# Mutating an antibody Fv against an acetolactate synthase small subunit

The target was the acetolactate synthase small subunit from Candidatus Roizmanbacteria.

Target sequence: MGVGTESVFKNKFMKKIHTITVISENKPGVLYRIADLFLRRKINVEELHVGKTKNPNISLFTIKIEDHEDVIGKVVKQINKIIEVYEVKYE

Starting Fv, numbered sequentially along each chain: VH: EVQLVESGGGLVQPGGSLRLSCAASGFSFSIFSMSWVRQAPGKGLEWVATINDDGSNKYYLDSVKGRFTISRDSSKNTLYLQMNSLRAEDTAVYYCAPDFTGPTGYWGQGTLVTVSS VL: DIQMTQSPSSLSASVGDRVTITCKASQNIENYLAWYQQKPGKAPKTLIYLASMLQTGVPSRFSGSGSGTDFTLTISSLQPEDFATYFCLQDKSNRWTFGQGTKVEIK

Modelled complex:
Amino acid sequence: MGVGTESVFKNKFMKKIHTITVISENKPGVLYRIADLFLRRKINVEELHVGKTKNPNISLFTIKIEDHEDVIGKVVKQINKIIEVYEVKYE
Amino acid sequence: EVQLVESGGGLVQPGGSLRLSCAASGFSFSIFSMSWVRQAPGKGLEWVATINDDGSNKYYLDSVKGRFTISRDSSKNTLYLQMNSLRAEDTAVYYCAPDFTGPTGYWGQGTLVTVSS
Amino acid sequence: DIQMTQSPSSLSASVGDRVTITCKASQNIENYLAWYQQKPGKAPKTLIYLASMLQTGVPSRFSGSGSGTDFTLTISSLQPEDFATYFCLQDKSNRWTFGQGTKVEIK
């Protein structure tokens, strides 16, 4: 009945664990700028992994955050504006 | 927007030569490994060659080794495949692609190479 | 070279079915695996990269899972536009290898 609409609304405003994946150039300062975005929004990072890929010029970040989906969406948009970032997605 | 545009295909006789080009835009071409992949009519995809970011390492499918040369020009954001001593079994559509850490979701239309008498 | 064994080679399914396609690598490729869709006369289209990352513009009914040697592509509810051939590809090594493909046909 209205389950589909209500479920979508509830999911958007409930805090959940989200995984943000960032693919970026492996350059100094990228980690700092990403972390700075979280600090400015007072978002606590639950898990963070960053490492090289098989391409030594590319880093892969896996970041776990518990927050509302709309907050995650805004952070992802800000991360995407970083020049060195190629891809940012969340789930 | 990421674009990969292959060109230089055509009809050529066995033993002939062609040079394929792949013009890349919308991403930092110079930092990715690049590959050529081909597809013969009615067949699956087959990897042909790979070149690393600065061109210092090149890898080839055994059946094309010694006949094909992969190269790149980062100032022009262009990948090349020089194909010599062409054989009928080289007939295929040829595609270029960056490695998986790059923009792997963008396939061009490819360029057709036909080798026949 | 790394061998990619894809199964099944073909399958018949109805709209709405859940479809599962697998690829096995002959050695550990970590997460360096992509899934591609191809329709006759068209260039391949990337669905999934890095084993589980959904490509932009690809419907969420597609998902990828696995790491190491065993990988799965799942279509949760098959749609008419999903009848196509699906391939996996590894680029852990600089010598890329492909699965032989899985043709998904209408029942």
């Amino acid at each position: 009945m209205g389950v589909g609409t209500e479920s979508v609304f509830k999911n958007k405003f409930m805090k959940k664990i989200h995984t943000i994946t960032v693919i970026s150039e492996n350059k100094p300062g990228v980690l700092y700028r990403i972390a700075d975005l979280f600090l400015r929004r007072k978002i606590n990072v639950e898990e963070l992994h960053v490492g090289k890929t098989k391409n030594p010029n590319i880093s892969l970040f896996t970041i776990k955050i518990e927050d509302h989906e709309d907050v995650i969406g805004k952070v992802v948009k800000q991360i995407n504006k970083i020049i060195e970032v190629y891809e940012v997605k969340y789930e | 927007e990421v674009q990969l545009v292959e060109s230089g295909g055509g009809l050529v006789q066995p033993g002939g030569s062609l040079r394929l080009s792949c013009a890349a835009s919308g991403f930092s071409f110079s930092i990715f490994s690049m590959s050529w992949v081909r597809q013969a009519p009615g067949k699956g995809l087959e990897w042909v060659a790979t070149i690393n970011d600065d061109g210092s390492n090149k890898y080839y499918l055994d059946s094309v080794k010694g006949r094909f040369t992969i190269s790149r020009d980062s100032s022009k954001n262009t990948l090349y495949l020089q194909m010599n001593s062409l054989r009928a079994e080289d007939t295929a559509v040829y595609y270029c692609a960056p490695d998986f850490t790059g923009p792997t979701g963008y396939w061009g239309q490819g360029t057709l190479v036909t080798v026949s008498s | 070279d790394i061998q990619m064994t894809q199964s099944p080679s073909s399958l018949s399914a109805s709209v709405g079915d859940r479809v599962t396609i697998t690829c096995k690598a002959s050695q550990n490729i970590e997460n360096y695996l992509a899934w591609y869709q191809q329709k006759p006369g068209k260039a391949p289209k990337t669905l999934i990269y890095l084993a589980s990352m959904l490509q932009t513009g690809v419907p969420s009914r597609f998902s990828g899972s696995g790491s190491g040697t065993d990988f799965t592509l799942t279509i949760s509810s098959l749609q008419p536009e999903d009848f196509a051939t699906y391939f996996c590809l590894q680029d852990k090594s600089n010598r890329w290898t492909f699965g032989q493909g899985t043709k998904v046909e209408i029942k």

All structures and mutation effects were computed, and none was measured in an experiment.

Trial 1. Mutating heavy-chain Thr101 to Glu ranked far worse than the starting design, which served as the reference. In CDR-H3, the threonine had rested against target Thr53, Asn55 and Ile58. The variant could not be placed reliably on the target, so its contacts were unknown. A longer, charged side chain may have fitted poorly in this arrangement of the interface.

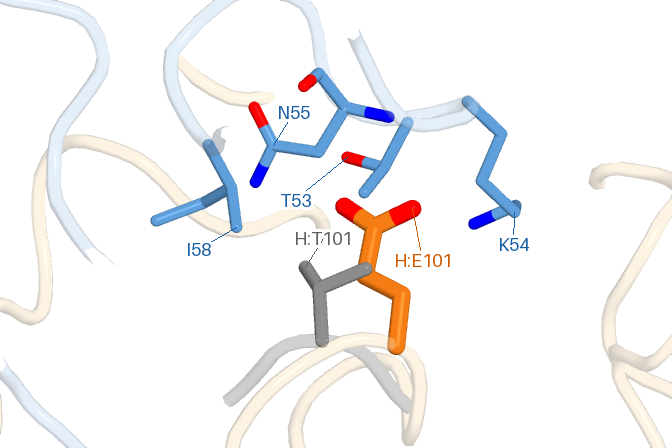
Heavy-chain Thr101 to Glu, laid onto the reference pose near target Thr53, Lys54, Asn55 and Ile58, with the old side chain gray, the new one orange and target residues blue. Here and below, any dashes link polar atoms that lie close in one sampled model; the text follows the consensus of the predictions, so the two can differ.

Trial 2. With heavy-chain Ser28 changed to Tyr, the design was expected to be a much weaker binder. This CDR-H1 serine had lain against target Tyr86 and hydrogen-bonded to it. No dependable binding mode emerged for the variant, perhaps because a broad, rigid ring was hard to accommodate there.

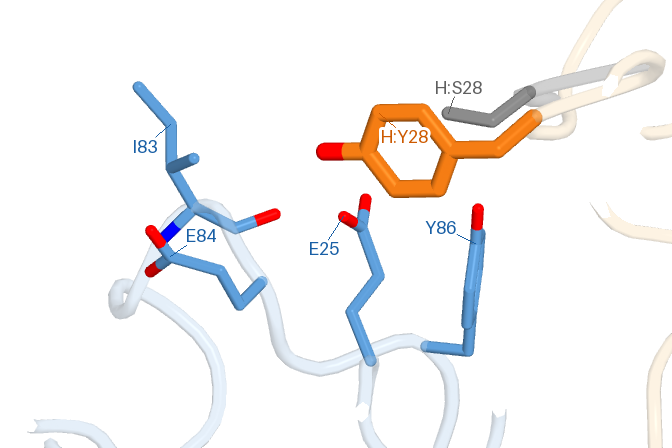
Heavy-chain Ser28 to Tyr, laid onto the reference pose near target Glu25, Ile83, Glu84 and Tyr86.

Trial 3. Heavy-chain Phe32 to Tyr, together with light-chain Met53 to Leu, came out far behind in the prediction. Phe32 in CDR-H1 had contacted target Ile58 and Tyr86, while Met53 in CDR-L2 had reached target Thr21 and Lys89. Adding a hydroxyl at a hydrophobic contact or branching a flexible side chain could each have been costly, but the resulting complex was too uncertain to tell.

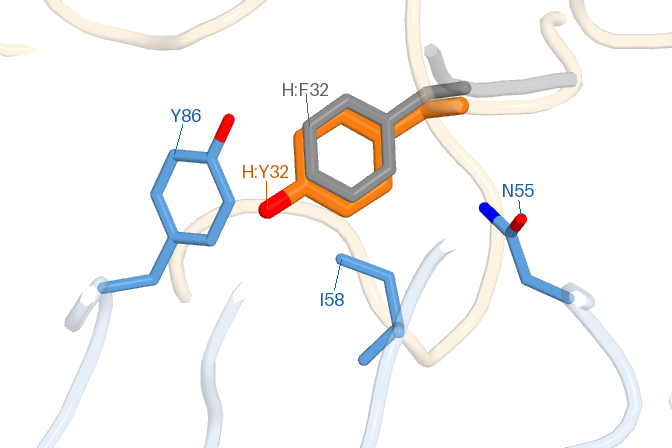
Heavy-chain Phe32 to Tyr, laid onto the reference pose near target Asn55, Ile58 and Tyr86.

Trial 4. The pairing of heavy-chain Ile31 to Val with light-chain Tyr49 to Asp was computed to be strongly unfavorable. Ile31 in CDR-H1 had nestled against target Glu25, Asn57 and Tyr86, with backbone hydrogen bonds to target Asn55 and Asn57. The framework tyrosine had only grazed target Ile23, Glu87 and Lys89. Valine offered less nonpolar surface and aspartate brought a negative charge near the target's Glu87, but without a trustworthy pose neither could be singled out.

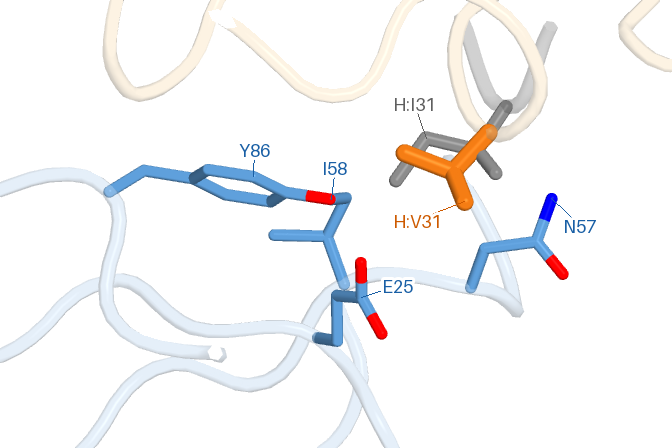
Heavy-chain Ile31 to Val near target Glu25, Asn57, Ile58 and Tyr86.

Trial 5. Heavy-chain Phe27 to Leu ranked worse. This CDR-H1 residue had made no consistent contact with the target, and the variant's placement was uncertain, so contacts did not explain the result. An aromatic residue here often supports the loop from within, a role leucine may have filled less well.

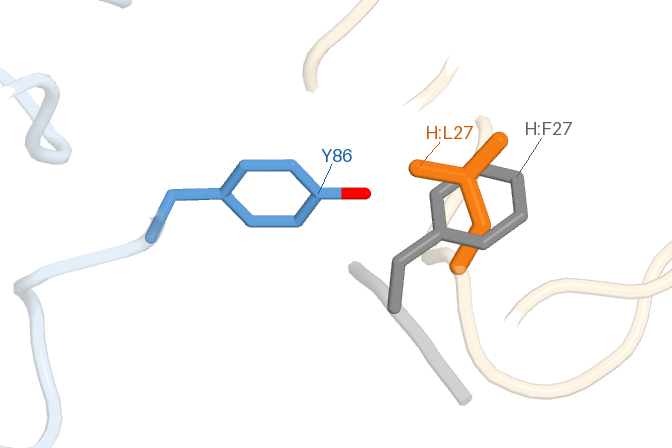
Heavy-chain Phe27 to Leu near target Tyr86.

Trial 6. Changing light-chain Met53 to Ala and light-chain Asp91 to Glu gave a design expected to be a far weaker binder. Met53 had covered target Thr21 and Lys89. Asp91 in CDR-L3 had met target Lys54 through a salt bridge, a backbone hydrogen bond and close packing. Alanine removed most of one side chain, while glutamate kept the charge of the other but extended it. No clear pose was found, and the two effects could not be separated.

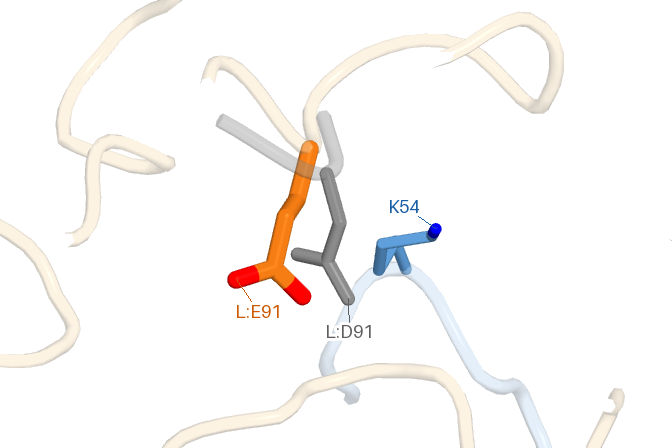
Light-chain Asp91 to Glu near target Lys54.

Trial 7. Heavy-chain Ile31 to Leu combined with heavy-chain Phe32 to Ser fell far behind in the prediction. These neighbors had formed a hydrophobic patch against target Tyr86, with Phe32 also touching target Ile58. The variant had no credible placement. Losing the ring and reshaping the adjacent side chain plausibly eroded the patch, though each mutation's share was unknown.

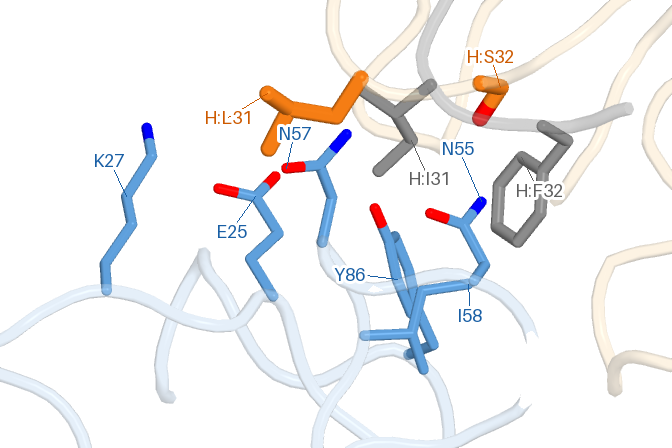
Heavy-chain Ile31 to Leu and Phe32 to Ser near target Glu25, Lys27, Asn55, Asn57, Ile58 and Tyr86.

Trial 8. Light-chain Tyr49 to Phe plus light-chain Thr56 to Leu ranked much worse. Both residues had been marginal, with Tyr49 skimming target Ile23, Glu87 and Lys89, and Thr56 in CDR-L2 just reaching target Lys89. Each mutation removed a hydroxyl near charged target residues, but such faint contacts did not account for so large a drop, and the variant's pose was unresolved.

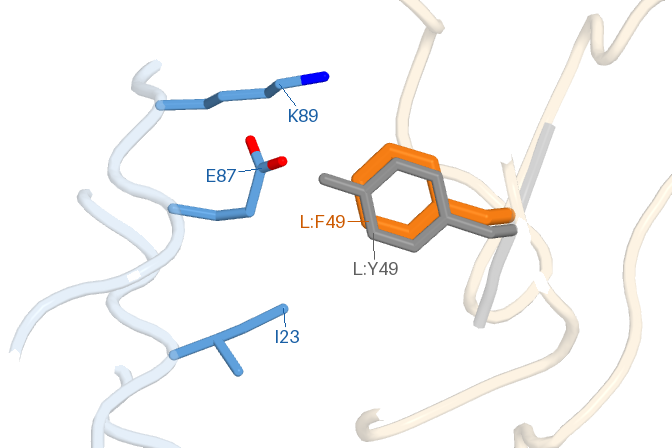
Light-chain Tyr49 to Phe, laid onto the reference pose near target Ile23, Glu87 and Lys89.

Trial 9. Heavy-chain Ser33 to Gly left the ranking essentially unchanged. Both serine and glycine at this CDR-H1 position only brushed target Asn55, suggesting that the side chain contributed little. The mutation was not kept.

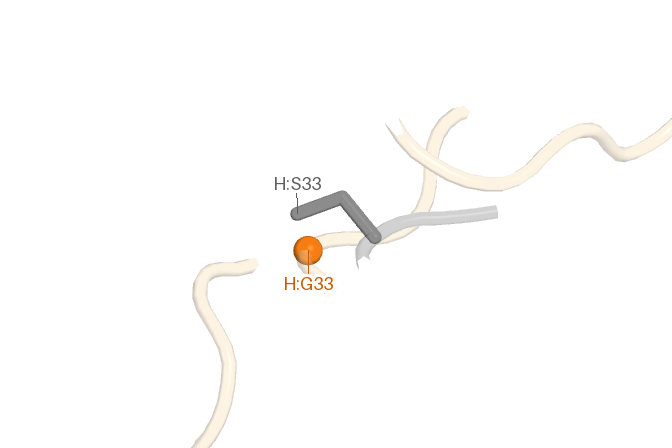
Heavy-chain Ser33 to Gly, with no target residue close enough to be drawn.

Trial 10. Heavy-chain Ser28 to Pro with light-chain Asp91 to Glu came out about level in the prediction. Proline still lay against target Tyr86 but lacked the serine's hydrogen bond. Glu91 retained the backbone hydrogen bond to target Lys54 while losing the salt bridge and packing. Elsewhere, heavy-chain Phe100 gained contact with target Thr53, and heavy-chain Thr101 lost contact with target Asn55. Neither lost side-chain bond appeared essential, which hinted that Met53 to Ala had contributed to the drop in trial 6. The starting design remained the reference.

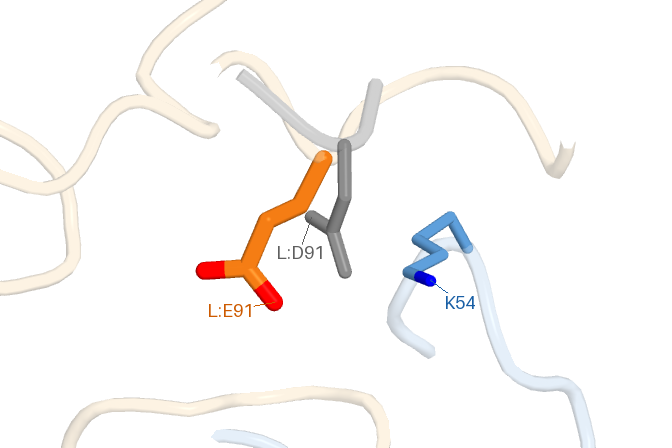
Light-chain Asp91 to Glu near target Lys54.

Trial 11. Replacing light-chain Leu50 with Val was computed to be highly unfavorable. The CDR-L2 leucine had made only glancing contact with target Ile23, too little to explain the result, and the variant could not be positioned with confidence. A shorter side chain that branches close to the backbone may have disturbed the loop.

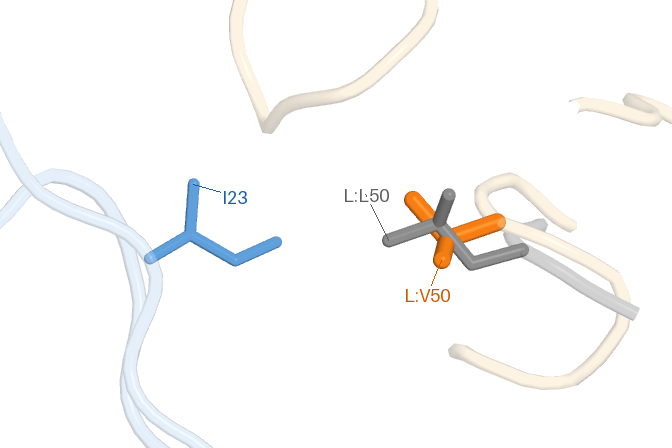
Light-chain Leu50 to Val near target Ile23.

Trial 12. A design carrying light-chain Tyr32 to Phe and light-chain Tyr49 to Leu was expected to be a much weaker binder. Tyr32 in CDR-L1 had leaned on target Lys54 and hydrogen-bonded to its backbone, a bond the phenylalanine side chain could not make. Leucine removed the ring that had skirted target Ile23, Glu87 and Lys89. Either loss might have mattered, and the modeled complex was too doubtful to distinguish them.

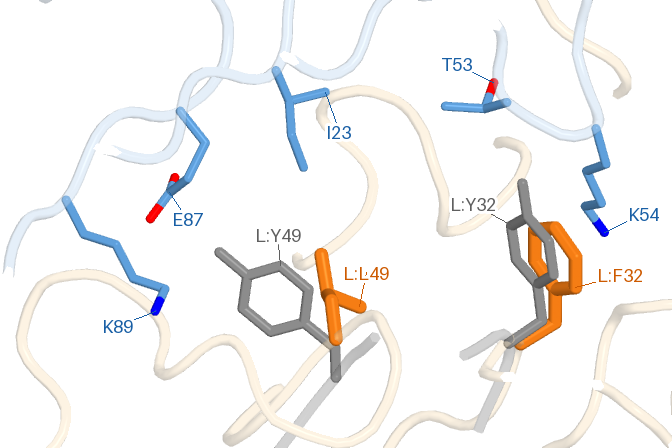
Light-chain Tyr32 to Phe and Tyr49 to Leu near target Ile23, Thr53, Lys54, Glu87 and Lys89.

Trial 13. Light-chain Tyr32 to Pro alongside light-chain Thr56 to Ile ranked far worse. Proline removed the ring and hydroxyl that had engaged target Lys54, and it could also have strained CDR-L1. Isoleucine replaced a polar residue at the fringe of target Lys89. With no reliable pose, the cause stayed open.

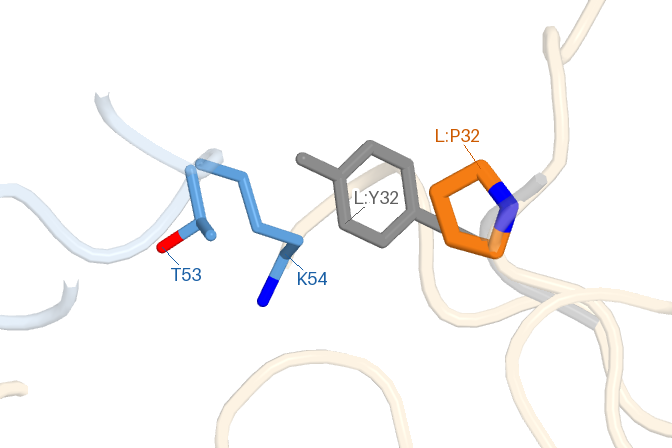
Light-chain Tyr32 to Pro, laid onto the reference pose near target Thr53 and Lys54.

Trial 14. Heavy-chain Thr101 to Glu together with heavy-chain Pro103 to Met came out ahead in the prediction. Pro103 in CDR-H3 had lacked any lasting target contact, whereas methionine spread across the target's strands, meeting Thr21, Val22, Ile23, Leu60, Glu87, Val88 and Lys89. Glu101 kept the threonine's contacts with target Thr53 and Ile58 and formed a salt bridge with target Lys54. The whole pose shifted: heavy-chain Phe32 and Phe100 reached target Ile23, heavy-chain Asp99 also paired with target Lys54, and heavy-chain Ile31 withdrew from target Glu25 and Asn57.

Since Glu101 alone had fared badly in trial 1, the mutation at 103 made the difference between those variants. The flexible, nonpolar methionine probably anchored a pose in which the glutamate could be useful, and removing proline may have freed the loop. Met103 was never tested alone. Both mutations were carried forward in the new reference.

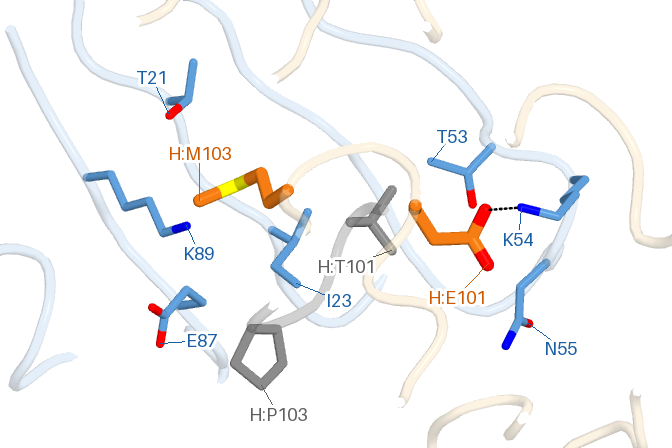
Heavy-chain Pro103 to Met and Thr101 to Glu, with the old binder laid onto the new pose, near target Thr21, Ile23, Thr53, Lys54, Asn55, Glu87 and Lys89.

Trial 15. Light-chain Tyr32 to Trp was computed to be roughly neutral. In the shifted pose the tyrosine sat against target Leu60, and tryptophan did the same, suggesting that either ring could serve. Heavy-chain Glu101 gained a hydrogen bond to the backbone of target Lys54, while heavy-chain Tyr106 lost contact with target Lys89. Tyrosine was retained.

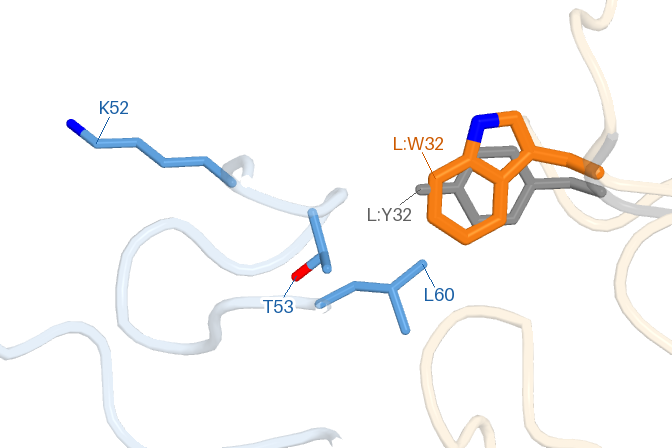
Light-chain Tyr32 to Trp near target Lys52, Thr53 and Leu60.

Trial 16. Mutating heavy-chain Ser28 to Arg gave a design expected to be a stronger binder. After the pose shift, the serine had scarcely reached target Tyr86. Arginine lay along that residue and hydrogen-bonded to the backbone of target Ile83. Its length and flexibility probably allowed both interactions, although the earlier tyrosine and proline had been tested in a different pose and were not directly comparable. The mutation was kept.

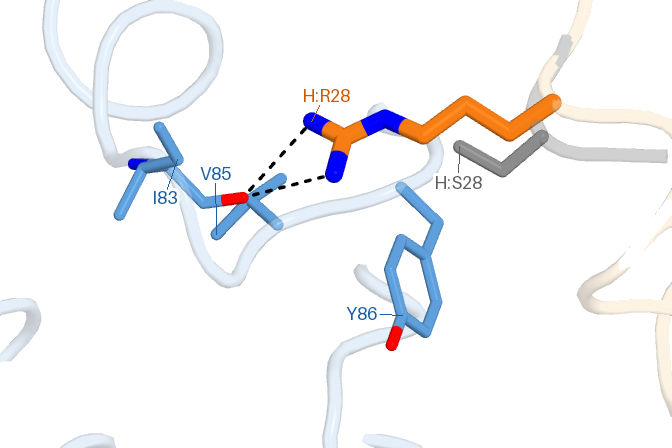
Heavy-chain Ser28 to Arg near target Ile83, Val85 and Tyr86.

The best design carried heavy-chain Ser28 to Arg, Thr101 to Glu and Pro103 to Met, with the light chain unchanged. It ranked far better than the start, and its predicted interface was moderately confident.

Final Fv: VH: EVQLVESGGGLVQPGGSLRLSCAASGFRFSIFSMSWVRQAPGKGLEWVATINDDGSNKYYLDSVKGRFTISRDSSKNTLYLQMNSLRAEDTAVYYCAPDFEGMTGYWGQGTLVTVSS VL: DIQMTQSPSSLSASVGDRVTITCKASQNIENYLAWYQQKPGKAPKTLIYLASMLQTGVPSRFSGSGSGTDFTLTISSLQPEDFATYFCLQDKSNRWTFGQGTKVEIK

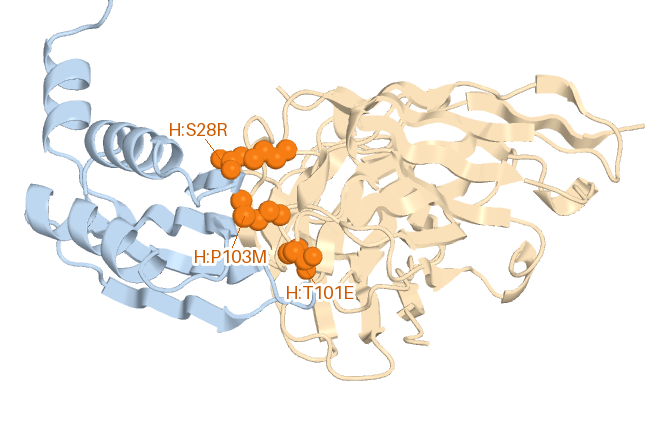
The final complex, with the target pale blue, the binder pale orange and the side chains that differ from the start as orange spheres.

Against this target, the predictions favored nonpolar coverage of the strands with polar contacts around the edges. A long, flexible hydrophobic residue at heavy-chain 103 covered the target surface around Ile23 and Leu60, joined by heavy-chain Phe100 and light-chain Tyr32 and Leu50. Hydrophobic heavy-chain residues at 31 and 32 met target Ile58 and Tyr86, while a long hydrogen-bond donor at heavy-chain 28 reached the backbone of target Ile83. Acidic residues at heavy-chain 99 and 101 complemented target Lys54, although Glu101 was favored only alongside Met103. On the light chain, Tyr49 hydrogen-bonded to target Thr21, and Met53 covered target Thr19, Thr21 and Glu91.

In the starting pose, the predictions disfavored tyrosine at heavy-chain 28, leucine at heavy-chain 27 and valine at light-chain 50. Every pair of mutations that altered heavy-chain 31 or 32, or light-chain 32, 49, 53 or 56, also fell behind in that pose, though individual responsibility was unresolved. Even residues with little direct contact were therefore best changed with caution.